# Mutating a nanobody against a DUF2147 protein

The target is a DUF2147 domain-containing protein from Sphingomonas.

Target sequence: MVKSIRTFGLIAMAALLAGAAPPQQGIEGVYQNAHRTIRLRLAPCGDALCATVVWATDKARADARKGSGRELIGSQLLTDLRPTGPGKWRGKAYVPDLDRRATATVVRTRVDELRVSGCVLGGLICQSRHWGRID

Starting nanobody, numbered sequentially along its chain: QVQLVESGGGLVQAGGSLRLSCAASGIGHFFFLWAWYRQDPGKQRALVARIHIIRPPEYDDSVKGRFTISRDNAKNTVHLQMNSLKPEDTAVYYCNARSPMSHDDYWGQGTQVTVSS

Structure prediction before any mutation:
């Protein structure tokens, strides 16, 4: 007497766990400043986040070229952004119009909004501005 | 909300002088970069003078030695001293300010400068 035993394993549940999100998806995307003169792509760069100019007005490009001699499109305006707490990052900002660098802080203020803050001239002058996600 | 308000334009005879002023109003917002632009009928705005907080002023070649840009950070204002005016200096002049961290551009309403011969 030959018994045929068909055992179907309990493998069906494994497919539901394949959708785990990568650690960096919270703020990646394309952002635009309030006056719609620059668009930044915020994306991974090594083990950090960077923001790169993907579009700008002709005036913004001309002003940056006068300030630093460099093309604005393709410039990294934020680099080395690393988490410092829930919804908070710290990194480096580049200011093309002045050819200067600063420490930047980034705070997620809404699902589609970031507040980017930085100081130049040794901390004498500080600004904080919002960037809206557009993608 | 920040607004730029221009003043000091008007009619002047050739060889005369005008002083344009532009003040920023609103919440304590310092501009690192100020400029004056001019617009001729049917043309795009053209840079006349630019001043950074840490760099020397820059001028269009046509105004060097005649115009002087200056800024007053305490009053959040920019000025353009226009000396030895010529009929070809006739245009609408616009104040422009930049927020370097956000790269936002701010513009005044424009002020007419008319230089009669």
């Amino acid at each position: 007497m030959v018994k045929s035993i068909r055992t179907f394993g309990l493998i069906a549940m494994a497919a539901l766990l394949a959708g785990a999100a990568p650690p960096q998806q919270g703020i990646e995307g394309v952002y635009q400043n309030a006056h719609r003169t620059i668009r930044l792509r915020l994306a991974p760069c090594g083990d950090a986040l960077c923001a790169t100019v993907v579009w700008a007005t002709d005036k913004a490009r001309a002003d940056a070229r006068k300030g630093s001699g460099r093309e604005l499109i393709g410039s990294q305006l934020l680099t080395d952004l690393r988490p410092t707490g829930p919804g908070k990052w710290r990194g480096k900002a580049y200011v093309p119009d002045l050819d200067r660098r600063a420490t930047a802080t980034v705070v997620r203020t809404r699902v589609d909004e970031l507040r980017v803050s930085g100081c130049v001239l040794g901390g004498l002058i500080c600004q904080s501005r919002h960037w809206g996600r557009i993608d | 909300q920040v607004q730029l308000v221009e003043s000091g334009g008007g009619l002047v005879q050739a060889g005369g002088s005008l002083r344009l002023s532009c003040a920023a109003s609103g919440i304590g917002h310092f501009f690192f970069l100020w400029a004056w632009y001019r617009q001729d009928p049917g043309k795009q705005r053209a840079l006349v003078a630019r001043i950074h907080i840490i760099r020397p002023p820059e001028y269009d070649d046509s105004v060097k030695g005649r115009f002087t840009i200056s800024r007053d950070n305490a009053k959040n204002t920019v000025h353009l001293q226009m000396n030895s005016l010529k009929p070809e200096d006739t245009a609408v002049y616009y104040c422009n300010a930049r927020s370097p961290m956000s790269h936002d551009d701010y513009w005044g309403q424009g002020t007419q400068v008319t230089v009669s011969s």

Every structure and every effect on binding described here is a computer prediction, not a measurement.

## Round 1: asparagine 96 to glutamine, serine 102 to leucine

Problem: What do two larger side chains do in the binder's CDR3 loop?

Solution: Predicted binding is far weaker, so the starting design remains the baseline. There, Asn96 hydrogen-bonds to target Lys59, while Ser102 touches target Arg129 and bonds to Asn33 through its backbone. Extra bulk may disturb these contacts, but the variant cannot be placed reliably.

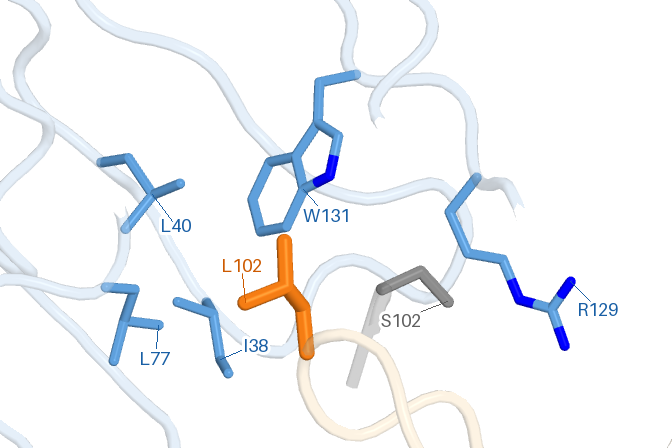
Serine 102 to leucine near target Ile38, Leu77 and Arg129, with the old side chain gray, the new one orange and target residues blue. Only one of the repeated predictions is pictured each time, with dashes for its possible hydrogen bonds; a bond that most other predictions lack is treated as absent in the text.

## Round 2: glutamate 58 to glutamine, arginine 98 to glutamine

Problem: What follows from neutralizing one charge each in CDR2 and CDR3?

Solution: Computed binding goes down sharply. In the baseline, Glu58 forms a salt bridge with target Lys66, and Arg98 with target Asp63 and Asp97. Glutamine cannot form these bridges, a plausible cause, although the new pose is uncertain.

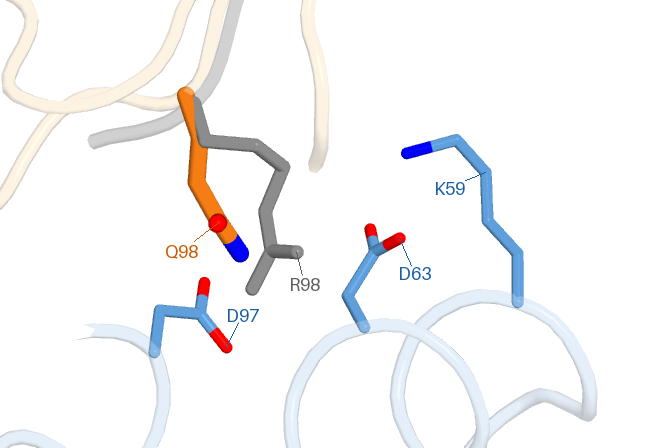
Arginine 98 to glutamine, overlaid on the baseline pose, near target Lys59, Asp63 and Asp97.

## Round 3: histidine 29 to arginine, arginine 55 to methionine

Problem: What if CDR1 gains an arginine and CDR2 gives one up?

Solution: The variant is a much poorer predicted binder, with no dependable pose. Baseline His29 hydrogen-bonds to target Arg129, which might repel another arginine. Methionine removes a like charge near target Arg100, but cannot make Arg55's hydrogen bond to the target's Gly67 backbone.

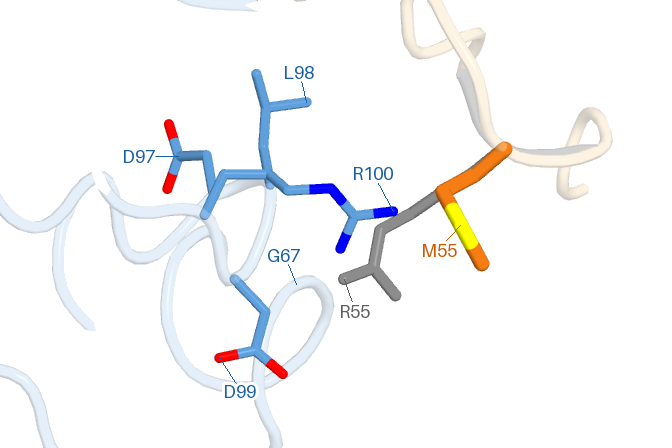
Arginine 55 to methionine, overlaid on the baseline pose, near target Gly67 and Arg100.

## Round 4: isoleucine 53 to threonine, arginine 98 to lysine

Problem: How does a polar residue in CDR2 combine with a different positive group in CDR3?

Solution: Predicted binding is much weaker. Threonine may suit target Leu121 and Ile125 less well than hydrophobic Ile53 does, while lysine keeps the charge that Arg98 offers the target's aspartates. The new contacts are unclear, and neither mutation can be blamed alone.

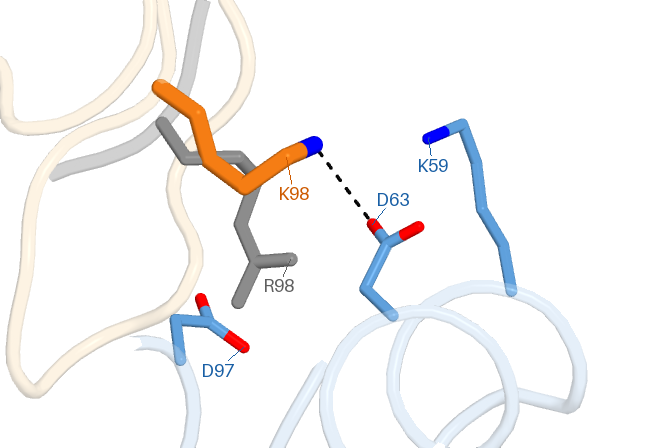
Arginine 98 to lysine near target Lys59, Asp63 and Asp97.

## Round 5: phenylalanine 32 to arginine, tyrosine 106 to tryptophan

Problem: What comes of replacing aromatic residues in CDR1 and CDR3?

Solution: Computed binding falls steeply, leaving no trustworthy pose. Baseline Phe32 rests against target Leu98, and Tyr106 against target His35. A charge beside leucine is probably unfavorable, and the larger ring may fit poorly too.

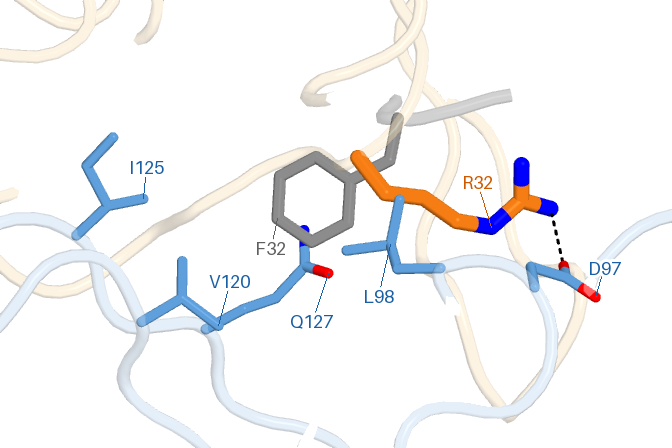
Phenylalanine 32 to arginine near target Asp97, Leu98 and Ile125.

## Round 6: proline 100 to isoleucine, serine 102 to tryptophan

Problem: How does CDR3 respond to more hydrophobic bulk?

Solution: This is a poorer predicted binder. Baseline Pro100 meets target Gln127, and Ser102 meets target Asn33 and Arg129. Removing proline may loosen the loop and tryptophan may crowd it, though the variant's placement is too doubtful to tell.

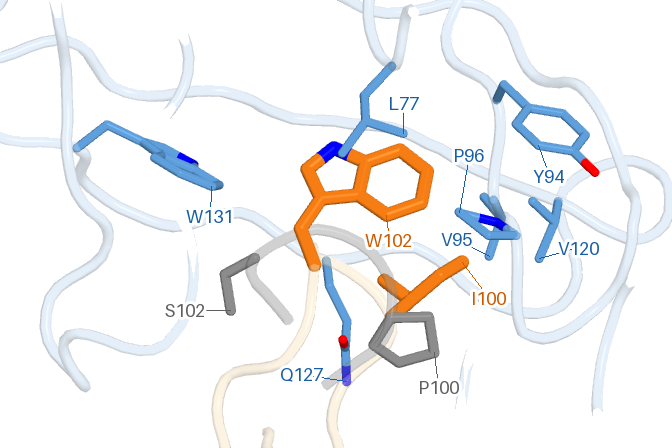
Proline 100 to isoleucine and serine 102 to tryptophan near target Leu77, Pro96 and Gln127.

## Round 7: histidine 103 to leucine, aspartate 104 to glutamine

Problem: What happens when these CDR3 neighbors become less polar?

Solution: Predicted binding weakens greatly. Baseline His103 nestles against target Ile38, Leu77 and Pro96, while Asp104 hydrogen-bonds to target Asn33 and the backbone of Ala34 and His35. The pair may upset this arrangement, and no clear replacement emerges.

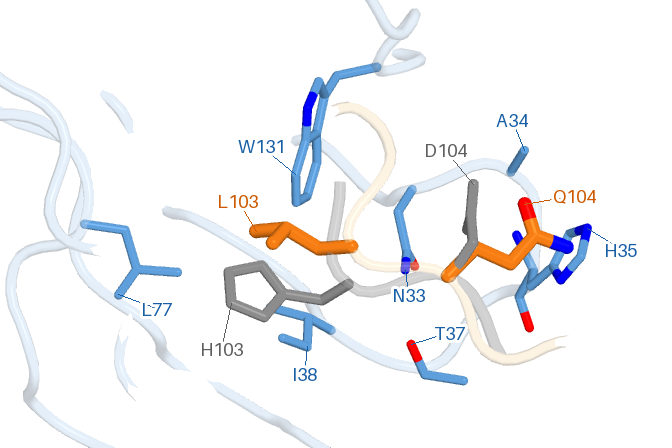
Histidine 103 to leucine and aspartate 104 to glutamine, overlaid on the baseline pose, near target Asn33, His35 and Ile38.

## Round 8: histidine 103 to lysine, tyrosine 106 to phenylalanine

Problem: What if CDR3 takes on a positive charge and sheds a hydroxyl?

Solution: Computed binding goes far down, and the pose is unresolved. Lysine may be ill suited to His103's hydrophobic surroundings. Phenylalanine keeps a ring to offer target His35, but its effect is not tested separately.

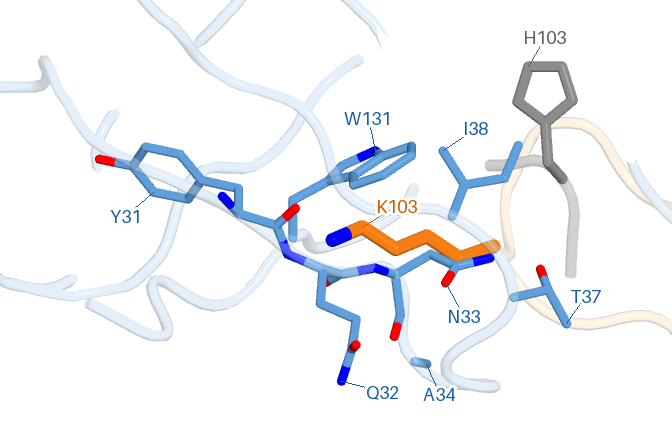
Histidine 103 to lysine, overlaid on the baseline pose, near target Asn33, Thr37 and Ile38.

## Round 9: serine 102 to aspartate, aspartate 104 to valine

Problem: What does moving a negative charge two places along CDR3 do?

Solution: Predicted binding is far stronger, and this variant becomes the baseline. Where Ser102 simply touched target Arg129, Asp102 forms a salt bridge. It also contacts target His35 and bonds to Thr37 through its backbone. Val104 gives up aspartate's hydrogen bonds but stays against His35.

The pose shifts: binder Ser99 and the Gly28 backbone gain hydrogen bonds to Arg129, while His29 loses its own and binder Arg50 loses its bridge to target Asp63. Pairing Arg129 with an acid plausibly helps, although the two mutations share the credit.

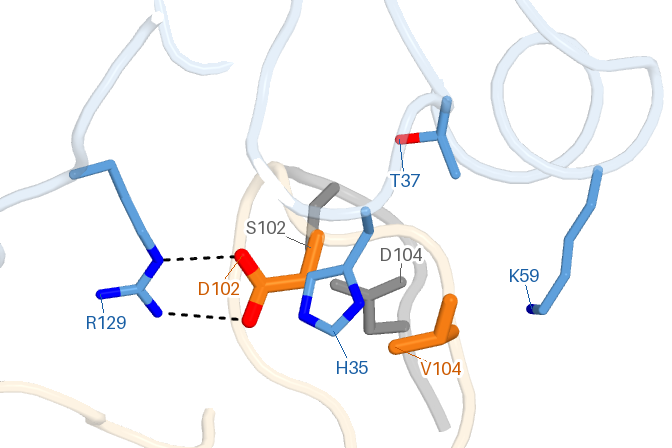
Serine 102 to aspartate and aspartate 104 to valine near target His35, Thr37 and Arg129, with the old binder overlaid on the new pose.

## Round 10: arginine 98 to lysine, histidine 103 to tyrosine

Problem: How do a smaller positive group and a larger ring fare in CDR3?

Solution: The result is a better predicted binder, and both mutations join the baseline. Lys98 keeps the salt bridge to target Asp63. In the shifted pose, His103 touches target Thr37, Ile38, Ala60 and Asp63. Tyr103 loses a hydrogen bond to Asp63, but keeps those neighbors and adds Ala64, Leu72 and Asp97. That broader contact may explain the gain, though lysine could contribute.

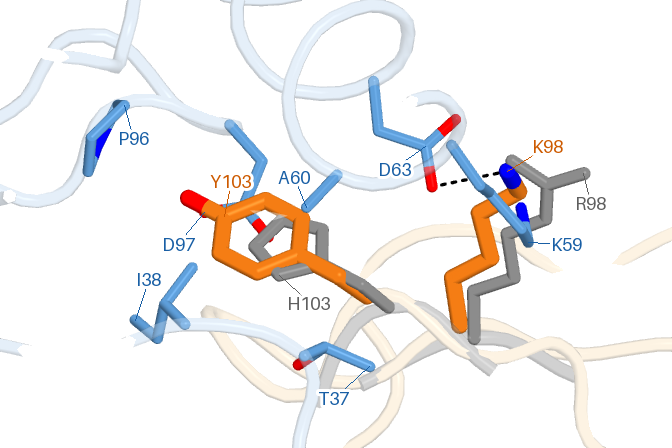
Arginine 98 to lysine and histidine 103 to tyrosine near target Ile38, Ala60, Asp63 and Asp97.

## Round 11: histidine 29 to threonine, isoleucine 53 to tryptophan

Problem: What if a CDR1 side chain shrinks while one in CDR2 grows?

Solution: Computed binding goes down, so the baseline stands. Thr29 hydrogen-bonds to target Arg129, where histidine leaned against it. Trp53 keeps target Leu121 and Ile125 and trades Leu124 for Leu98 and Arg100, while binder Ile54 loses Leu121. The large ring may disturb the fit along this hydrophobic patch.

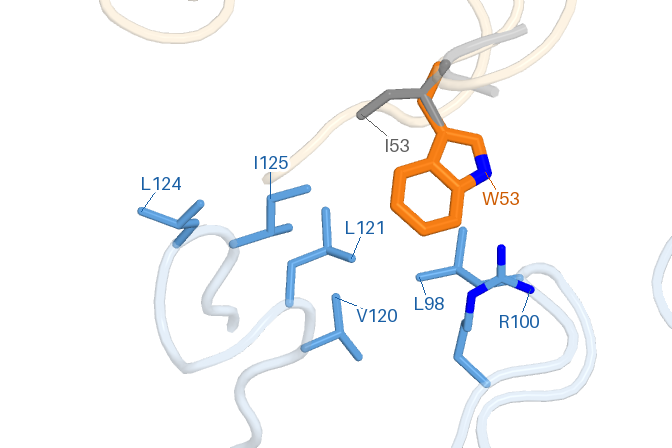
Isoleucine 53 to tryptophan near target Leu98, Arg100, Leu121, Leu124 and Ile125.

## Round 12: histidine 52 to phenylalanine, tyrosine 106 to histidine

Problem: What comes of exchanging one ring for another in both CDR2 and CDR3?

Solution: The variant is a far poorer predicted binder. Baseline Tyr106 lies against target His35 and hydrogen-bonds to it, whereas His106 only grazes it. His52 just brushes target Leu98, and Phe52 finds no lasting partner. Binder Phe32, Ile53 and Tyr103 also lose contacts, suggesting a wider loosening.

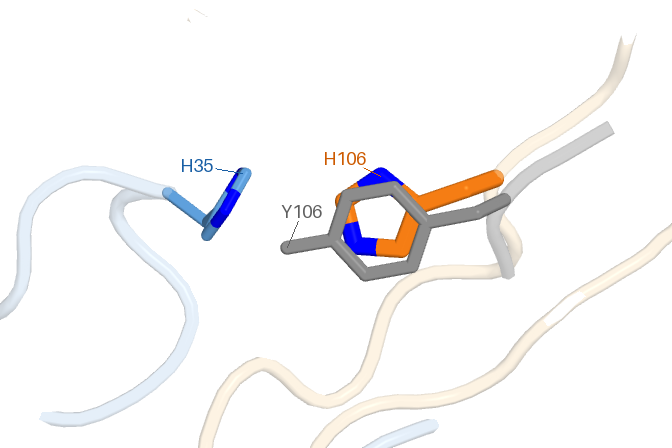
Tyrosine 106 to histidine beside target His35.

## Round 13: serine 99 to histidine, tyrosine 106 to serine

Problem: How does CDR3 respond to a ring added at one position and removed at another?

Solution: Predicted binding is much weaker. Ser99's hydrogen bonds to target Gln127 and Arg129 give way to His99's faint contact with target His35 and Asp97. Ser106 has no steady hold on His35. Either loss could matter, despite new contacts elsewhere.

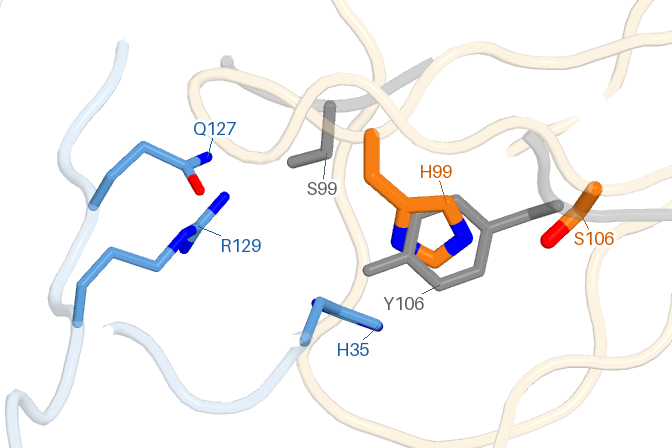
Serine 99 to histidine and tyrosine 106 to serine near target His35, Gln127 and Arg129.

## Round 14: histidine 52 to phenylalanine, tyrosine 106 to serine

Problem: What do these CDR2 and CDR3 mutations do when paired with each other?

Solution: Computed binding drops heavily. Neither new residue holds a target contact, so the bond to target His35 and the slight touch on Leu98 are gone. Losing Tyr106 is common to rounds 12 to 14, which suggests that it matters, although it is never mutated alone.

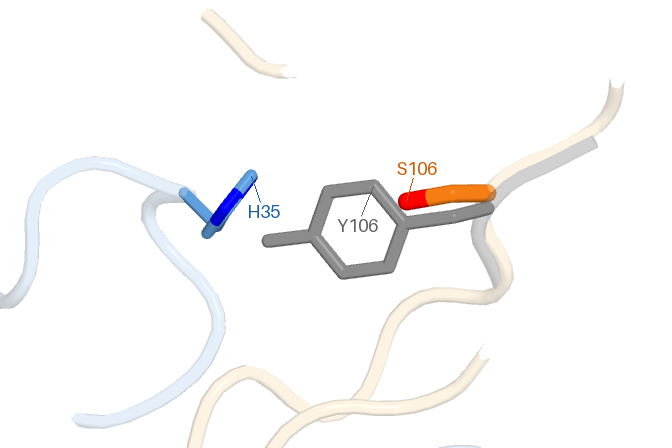
Tyrosine 106 to serine beside target His35.

## Round 15: glycine 28 to histidine, phenylalanine 32 to tyrosine

Problem: What do an added side chain and an added hydroxyl do in CDR1?

Solution: Predicted binding is essentially unchanged, and the baseline is kept. His28 makes glycine's backbone hydrogen bond to target Arg129, and Tyr32 covers target Asp97 and Leu98 as phenylalanine does. These contacts seem to depend on the backbone and the ring, both preserved.

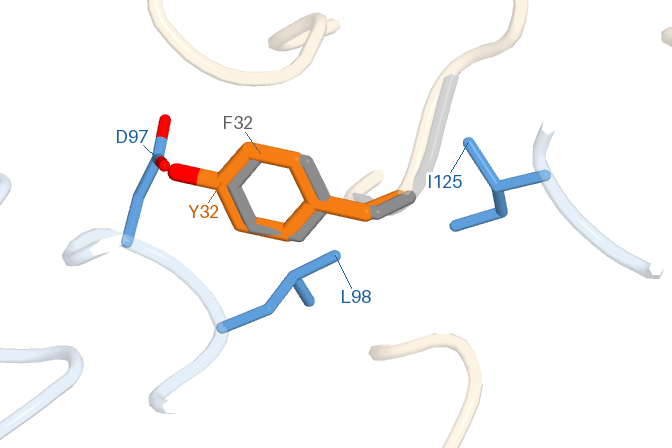
Phenylalanine 32 to tyrosine near target Asp97, Leu98 and Ile125.

## Round 16: tyrosine 103 to arginine, aspartate 105 to asparagine

Problem: What happens when CDR3 becomes more positive?

Solution: This is a much poorer predicted binder, with no reliable placement. Arginine may fit badly among Tyr103's partly hydrophobic neighbors, and asparagine cannot keep Asp105's salt bridge to target Lys59.

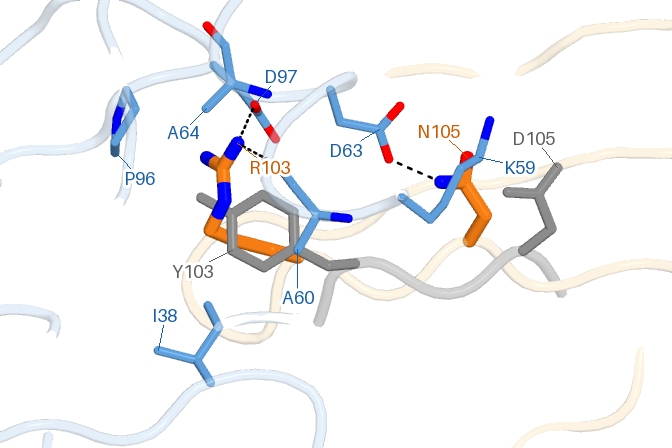
Tyrosine 103 to arginine and aspartate 105 to asparagine near target Ile38, Lys59 and Asp63.

## The best design and what the target favors

The round 10 design is the best overall, and a far better predicted binder than the start. It carries arginine 98 to lysine, serine 102 to aspartate, histidine 103 to tyrosine and aspartate 104 to valine.

Final sequence: QVQLVESGGGLVQAGGSLRLSCAASGIGHFFFLWAWYRQDPGKQRALVARIHIIRPPEYDDSVKGRFTISRDNAKNTVHLQMNSLKPEDTAVYYCNAKSPMDYVDYWGQGTQVTVSS

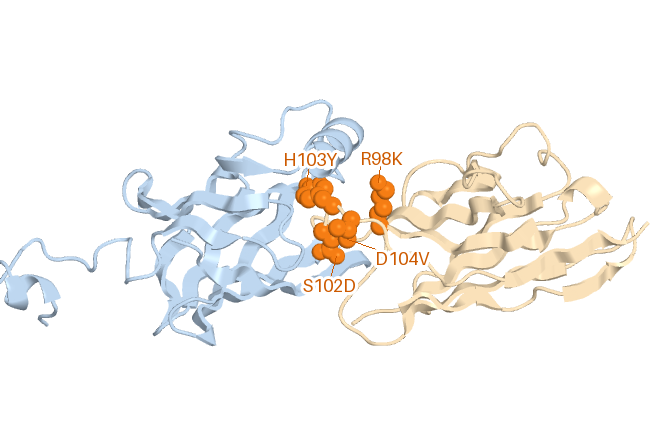
The final complex, with the target pale blue, the binder pale orange and side chains that differ from the start as orange spheres.

The predictions favor a CDR3 with matched charges: Asp102 against target Arg129, Lys98 against target Asp63, and Asp105 against target Lys59. They also favor a broad aromatic at 103 near target Ile38 and Leu72, a small hydrogen-bonding residue at 99 for target Gln127 and Arg129, and Val104 and Tyr106 beside target His35. In the other loops, the preferred design sets aromatics at 30 and 32 and isoleucines at 53 and 54 over the target's hydrophobic Leu98, Leu121, Leu124 and Ile125.

Because every mutation comes paired, the cautions are tentative. The predictions disfavor positive side chains at 29, 32 and 103, a neutral one at 98, hydrophobic bulk at 102, threonine or tryptophan at 53, and any tested replacement of Tyr106.